A nanobody against an SseB N-terminal domain protein

The starting design is a 116-residue nanobody that sits against helices and strands of an SseB N-terminal domain-containing protein from Desulfuromonadia. Nothing here is measured in a lab: both the structures and the effect of each change are computed. Numbering runs sequentially along each chain, without an antibody scheme.

Target: MTELDKALTVLRQDMTDAKSQSAFYDLFLNATFYVPILDEAAEVEDNAAQKGEVLPLVIEAEGNDYLMLFDTKERLQEWTQADARYVEVPGYVLAATTMPPLHWALNAGTEYSKQFLPDEIAWLRDVVERCNAAAAKQQG

Starting design: QVQLQESGGGLVQAGGSLRLSCVASGRTLSELLNVWFRQAPGKERKFVAAIYGDRTFYAESVKGRFTISRDNAKNTVHLQMNSLKPEDTAVYYCHSLNWNRREAYWGKGTQVTVSS

The predicted pose of the binder on its target:
């Protein structure tokens, strides 16, 4: 049970509580996530693996696309049932660079899974942008 | 076909500087999230710095010492590494990503070794 799991558990007791929201989202933005990637180039053509193209794993469900995120390597491996390739990305980079209509699916297959809606991700993106603007003002 | 190529790695004494470059062909880097990752021997690949549009992001361990930038005319991303420490020793990888378009590209990496 990670600190992120504990914060999510508290937030789920009252999704409108500002203190538990801040606790969860601050932990998320400062955490590092394993994002599974597929080497689809190797399946398409004889020499496709030499192109160096790798696709992030996105799952379609109920008409929505989900970028899969895992906060531990073990959770990623349990979900993929294999030694999956991945990139390791901070939450604040994910928030700054994910655009609608893409969703996130955090820790799928666990008790602590959470889906993030595009509006929720946009809100997180705005939080990151305000923090960056504040930091830039202090430098200059 | 898209290719990324890193350069500028090497052996340097602690306190020294290196400038890494990642040159892309087949895709315009200004439209992508460009990330430097590093992997020390026996360790996981860790985030170092990213540039997306005009925004830059840094891991806490490199903030103030490393600077990421992009030269759009040359389709190149740079990582200026100052005040290097032995713990910065790693293979540095350039990745270029777009989550929404399911695009991910990476280079072969460039070795950086910092001696004490």
């Amino acid at each position: 049970m990670t600190e992120l799991d504990k914060a999510l558990t508290v937030l789920r007791q009252d999704m409108t509580d500002a203190k538990s929201q801040s606790a969860f989202y601050d932990l998320f933005l400062n955490a590092t996530f394993y994002v599974p990637i597929l080497d689809e180039a190797a399946e398409v053509e004889d020499n496709a693996a030499q192109k160096g193209e790798v696709l992030p794993l996105v799952i379609e469900a109920e008409g929505n696309d989900y970028l899969m995120l895992f906060d531990t390597k073990e959770r990623l491996q349990e979900w993929t049932q294999a030694d999956a390739r991945y990139v390791e990305v901070p939450g604040y980079v994910l928030a700054a660079t994910t655009m609608p209509p893409l969703h996130w699916a955090l820790n799928a297959g666990t008790e602590y899974s959470k889906q993030f809606l595009p509006d929720e991700i946009a809100w997180l993106r705005d939080v990151v942008e305000r923090c960056n603007a504040a930091a830039a003002k202090q430098q200059g | 076909q898209v290719q990324l190529q890193e350069s500028g790695g090497g052996l340097v004494q602690a306190g020294g500087s290196l400038r890494l470059s990642c040159v892309a062909s087949g895709r315009t880097l200004s439209e992508l999230l460009n990330v430097w990752f590093r992997q020390a021997p026996g360790k996981e690949r860790k985030f170092v710095a990213a540039i997306y549009g005009d925004r830059t992001f840094y891991a806490e361990s490199v903030k103030g010492r490393f600077t990421i930038s992009r030269d759009n005319a040359k389709n190149t991303v740079h990582l200026q590494m100052n005040s290097l420490k032995p713990e910065d020793t790693a293979v540095y990888y350039c990745h270029s990503l777009n989550w929404n378009r399911r695009e991910a590209y990476w280079g072969k990496g460039t070795q950086v070794t910092v001696s004490s």

The binder's CDR3 lays W99 among target P56, L67, V89, L94 and T97, with N100 and R102 alongside. Binder L33, F47, Y52 and F57 cover the target surface from P90 to M99, much of it helical. Salt bridges join binder E44, R55 and R102 to target K73, E129 and D65, respectively. Each variant is built on and compared with the reference, the best design so far.

The first variant combines Y52→V and F57→L in CDR2, where Y52 rests on target T97 and M99, and F57 on target Y92, V93 and A96. Predicted affinity decreases sharply, and the model cannot place the binder reliably. Two smaller aliphatic side chains probably cover this surface less well than the rings, though their effects cannot be separated.

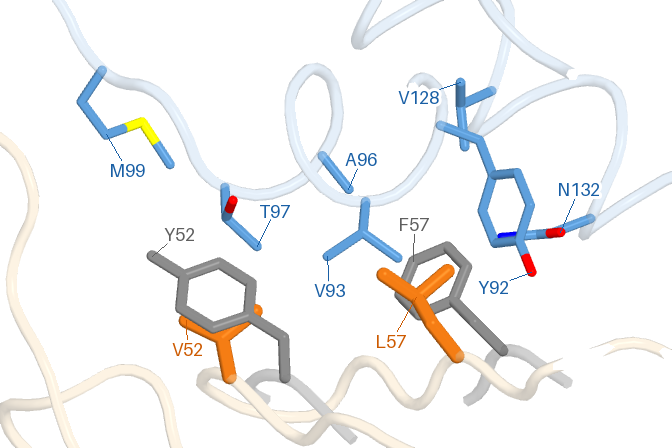
Y52→V and F57→L near target Y92, V93, A96, T97 and M99, with old side chains gray, new ones orange and target residues blue. These views use one predicted model apiece and draw its polar contacts as dashes; only those that persist from model to model count as bonds in the text.

In CDR3, E103→Y replaces a glutamate that only grazes target L55 and P56. The variant scores far below the reference and has no dependable binding mode. Such light contacts do not explain the loss; a bulky ring may disturb the loop.

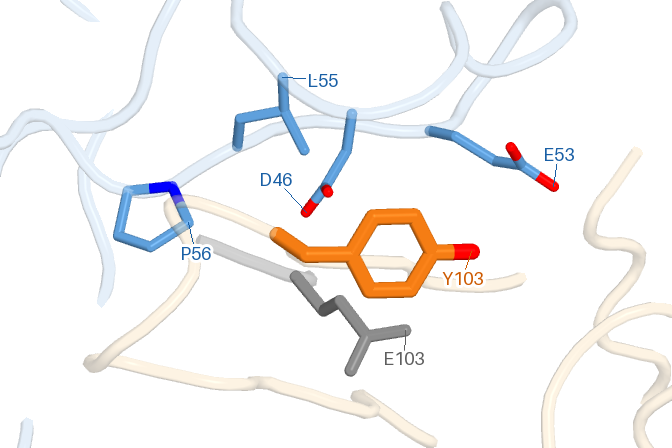
E103→Y with target D46, E53, L55 and P56.

R55→S and T56→S come together in CDR2. R55 lies against target E129 and forms a salt bridge with it, while T56 just reaches target N132. The pair is expected to enhance affinity and becomes the reference. Both serines merely brush target N132, and the bridge is gone. An exposed salt bridge may repay little of the cost of immobilizing an arginine, but neither change can be credited alone.

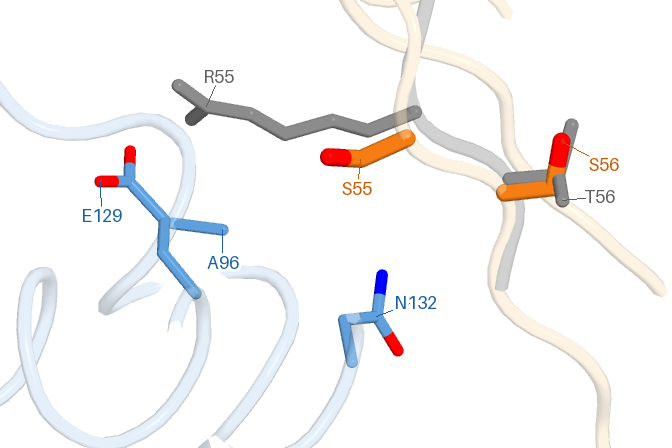
R55→S and T56→S with target A96, E129 and N132.

Y105→L alters a CDR3 tyrosine that, in this reference, makes only glancing contact with target G52. It ranks far worse. The leucine meets target E53 and binder W106 gains contact with target V54, so the contacts offer no explanation. The ring may help support the binder's own loop.

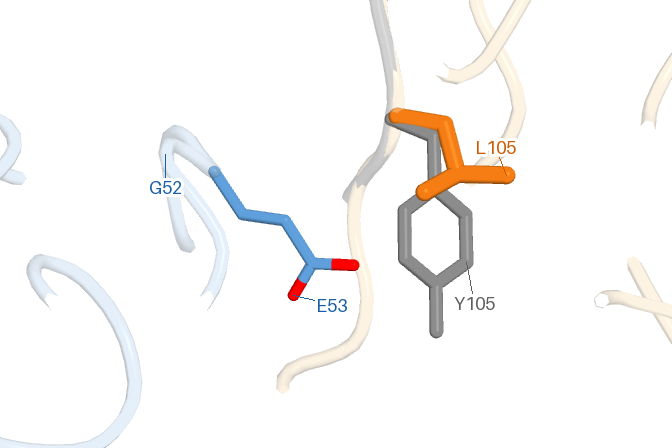
Y105→L beside target G52 and E53.

Y52→P puts proline in place of the ring lying on target T97 and M99. The change is predicted to be severely damaging, leaving no trustworthy model of the complex. Proline has little reach and restricts the backbone, so it may both lose packing and distort CDR2.

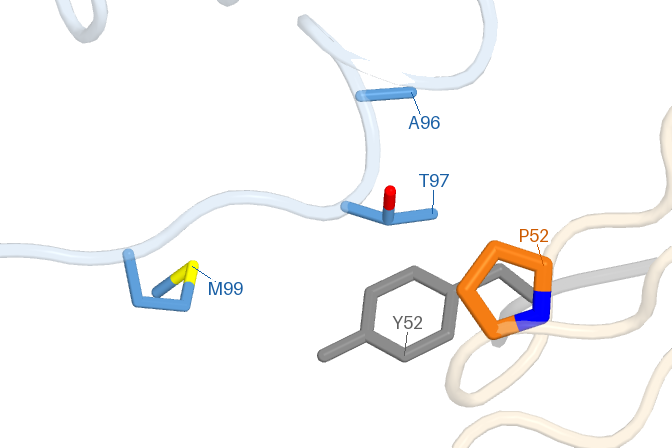
Y52→P with target A96, T97 and M99.

Y105→R introduces a positive charge where the tyrosine skims target G52. Predicted affinity decreases steeply, and the binder's placement becomes uncertain. Arginine might seem suited to the nearby target E53, but together with the leucine result this suggests that the tyrosine has a role neither replacement fills.

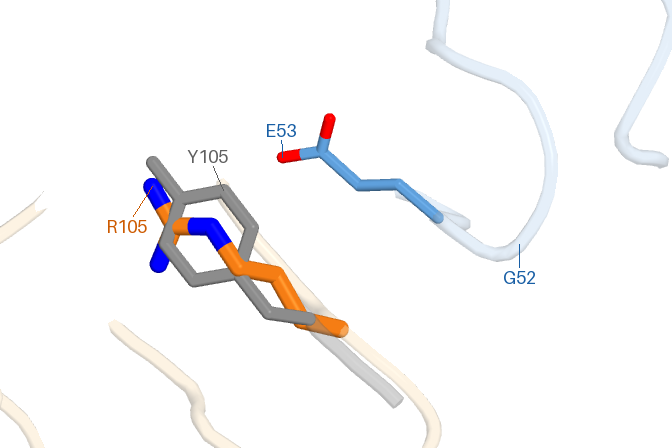
Y105→R beside target G52 and E53.

In CDR1, L33→Y enlarges a side chain nestled against target V93 and T97. The variant scores far below the reference, without a convincing docked structure. Leucine probably fits a space against the helix that is too tight for tyrosine.

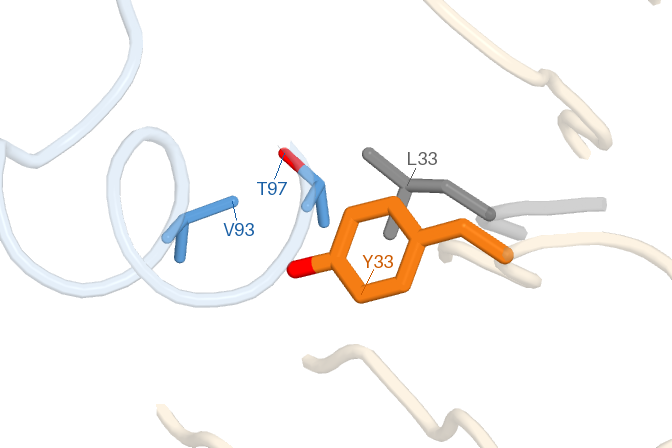
L33→Y with target V93 and T97.

N98→S shortens a CDR3 residue that has no consistent contact with the target. It ranks better and is carried forward. The serine lightly touches target P56, while binder A104 gains a backbone-to-backbone hydrogen bond with target V54, and binder W106 settles against that same valine. The benefit seems indirect: a smaller residue may let CDR3 lie closer along the target strand.

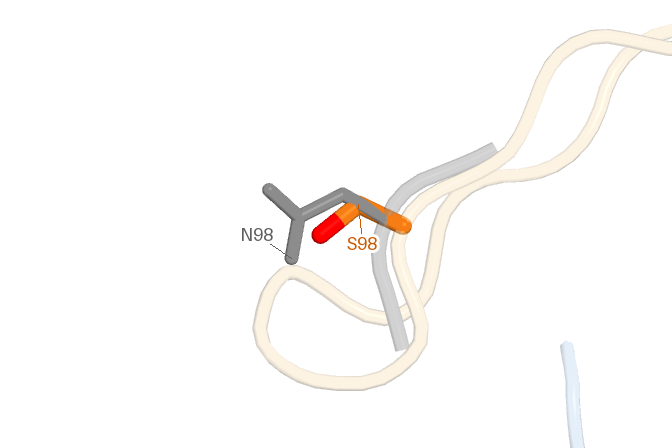
N98→S, with no target residue close enough to be drawn.

Y52→H offers a smaller, more polar ring in place of the tyrosine on target T97 and M99. This is expected to reduce affinity. Histidine keeps T97 but loses M99, and binder W99 and W106 lose their contacts with target T98 and V54, respectively. Every replacement tried at this position is smaller than tyrosine, suggesting that reaching across to the methionine matters.

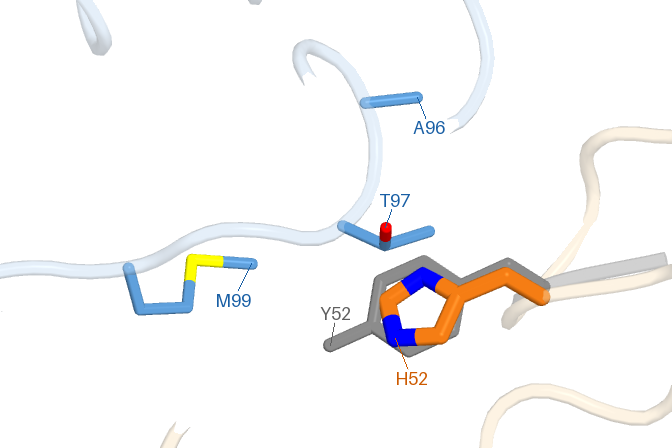
Y52→H with target A96, T97 and M99.

A104→G removes the methyl group from a residue that both presses on target V54 and hydrogen-bonds to its backbone. Predicted affinity increases, and this variant becomes the reference. Glycine keeps the hydrogen bond but gives up the packing, and binder W106 loses contact with target I37. Lost contacts do not explain a gain; glycine's small size or flexibility may make the backbone pairing easier.

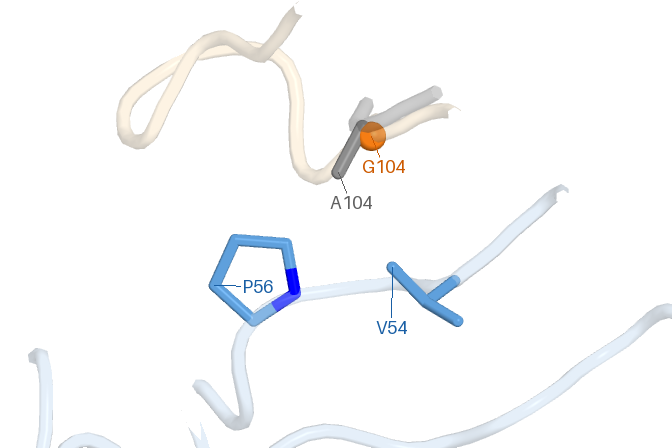
A104→G with target V54 and P56.

The next variant pairs N100→V with Y105→K. Binder N100 hydrogen-bonds to the backbone of target M99 and lies against M99 and L102, while binder Y105 now rests on target E53. The combination ranks far worse and yields no credible arrangement of the two proteins. Valine's side chain cannot make that hydrogen bond, but replacing Y105 has been costly on its own, so the effect of N100→V is unknown.

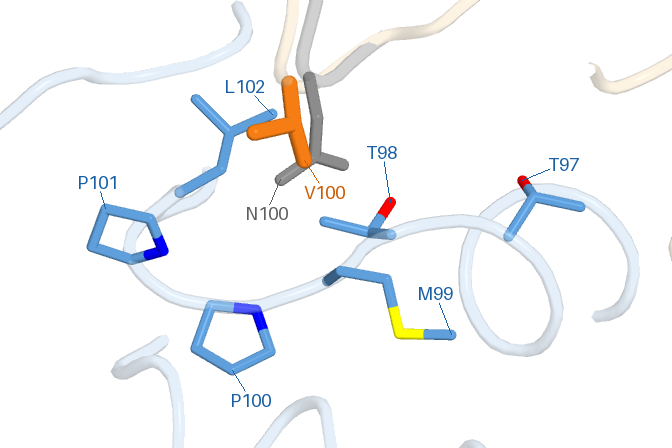
N100→V with target T97, T98, M99, P100, P101 and L102.

S98→A and R102→G trim two CDR3 residues. S98 makes slight contact with target P56, and R102 lies across target V58 to form a salt bridge with D65. Together they are predicted to be highly damaging, and the complex cannot be modelled with confidence. Removing the arginine is a plausible cause, though the lost serine hydroxyl or a looser loop could contribute.

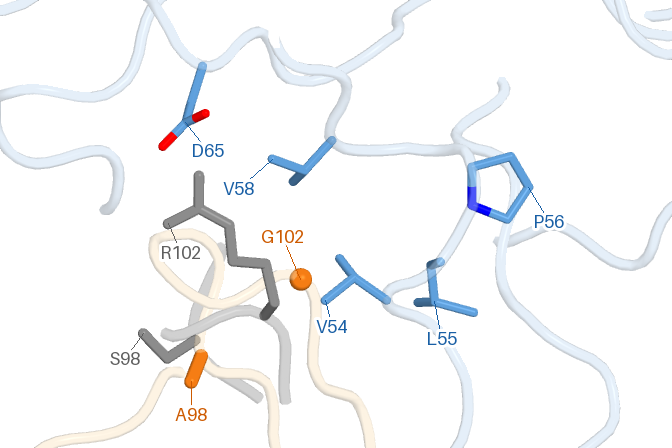
S98→A and R102→G with target V54, L55, P56, V58 and D65.

R102→S changes only the arginine that contacts target V58 and D65. It scores below the reference. Serine finds a hydrogen bond to the backbone of target P56, but both original contacts disappear, and binder W99 loses target T98. One short polar contact apparently cannot replace a long side chain that supplies both packing and charge pairing.

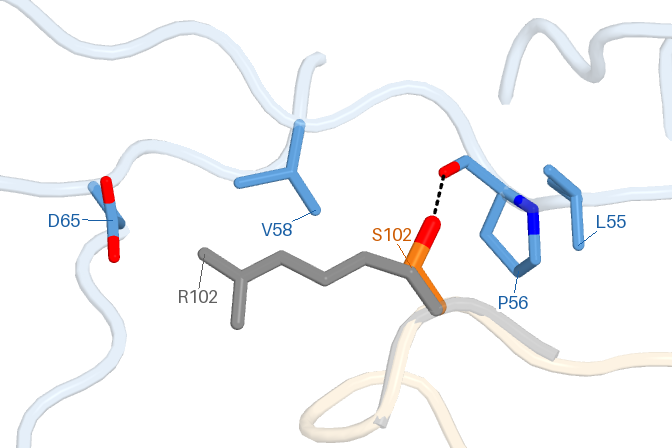
R102→S with target L55, P56, V58 and D65.

G104→S adds a small polar side chain to the glycine paired with the backbone of target V54. Predicted affinity decreases. Serine retains the pairing, adds another hydrogen bond to that backbone and packs against the valine, so the contacts alone would suggest a gain. Since alanine also ranks below glycine, a side chain here may strain the fit more than it helps.

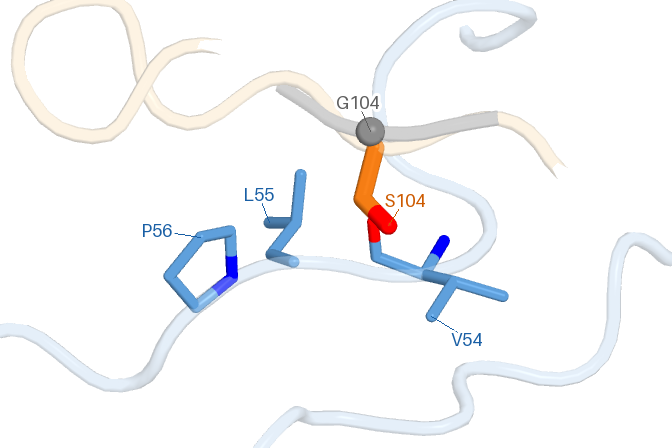
G104→S with target V54, L55 and P56.

W99→V shrinks the tryptophan that sits among target V35, P56, L67, V87, V89, L94, T97 and T98 and hydrogen-bonds to T97. The change is expected to reduce affinity greatly, and no reliable pose emerges. Valine would leave much of this largely hydrophobic pocket empty and cannot supply the hydrogen bond.

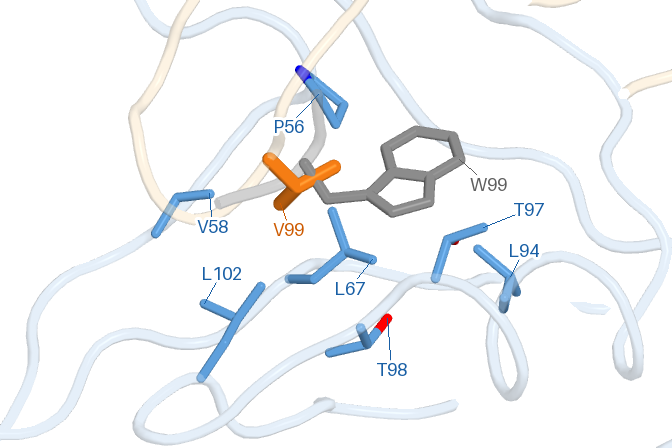
W99→V with target P56, V58, L67, L94, T97, T98 and L102.

W99→Y and R102→K keep an aromatic ring for that pocket and a positive charge where arginine meets target V58 and D65. The variant ranks far worse. Lysine preserves both of arginine's contacts, whereas tyrosine reaches only target P56, L67 and L94 and loses the hydrogen bond to T97. This points to poorer pocket filling as the main cause, although lysine is not tested alone.

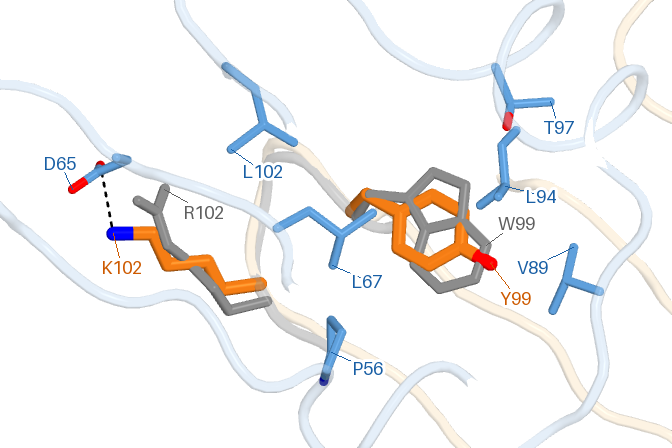
W99→Y and R102→K with target P56, D65, L67, V89, L94, T97 and L102.

L33→F and G104→D enlarge the leucine on target V93 and T97 and the glycine bonded to the backbone of target V54. The pair scores far below the reference, with no secure placement of the binder. Either could be responsible: phenylalanine may crowd the helix, as suspected for tyrosine, and aspartate brings bulk and charge beside a hydrophobic valine.

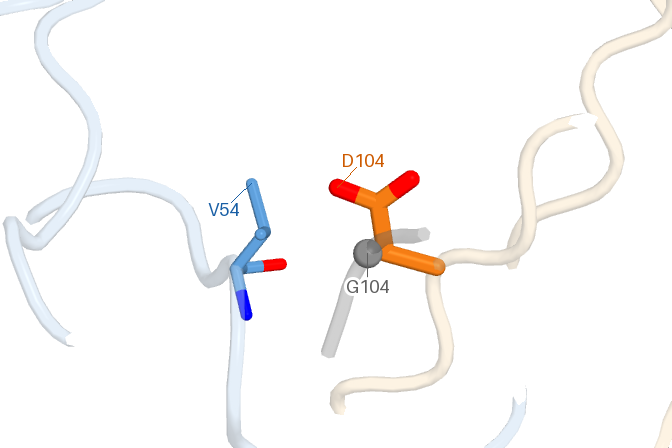
G104→D beside target V54.

The best design overall carries R55→S, T56→S, N98→S and A104→G, all changes to smaller side chains. It ranks far better than the start, and its interface is predicted with confidence.

Final design: QVQLQESGGGLVQAGGSLRLSCVASGRTLSELLNVWFRQAPGKERKFVAAIYGDSSFYAESVKGRFTISRDNAKNTVHLQMNSLKPEDTAVYYCHSLSWNRREGYWGKGTQVTVSS

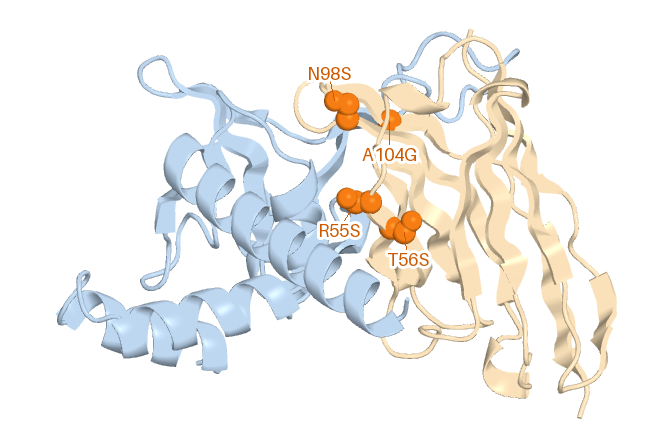
The final complex, with the target pale blue, the binder pale orange and side chains that differ from the start as orange spheres.

Against this target, the predictions favor tryptophan at binder position 99, filling the pocket around target P56, L67, V89 and L94 and hydrogen-bonding to T97. They favor leucine at binder 33 against target V93 and T97, tyrosine at 52 spanning target T97 and M99, and a long, positively charged side chain at 102 to cross target V58 and reach D65. Along the target strand at V54, they favor backbone pairing, with glycine at binder 104 and serine at 98. Binder E103 and Y105 are best retained despite their modest contacts, while serines at 55 and 56 do better together than the original pair.

Binder F47 and F57 on the target surface around V93, N100 at the target M99 backbone, W106 along target G52 and V54, and salt bridges from binder E44 and K46 to target K73 and E88 complete the main modelled contacts, though none is tested alone. The predictions argue against smaller residues at binder 52 or 99, aromatic bulk at 33 or 103, shortening 102, replacing the ring at 105, and adding a side chain at 104, even one that makes an extra hydrogen bond.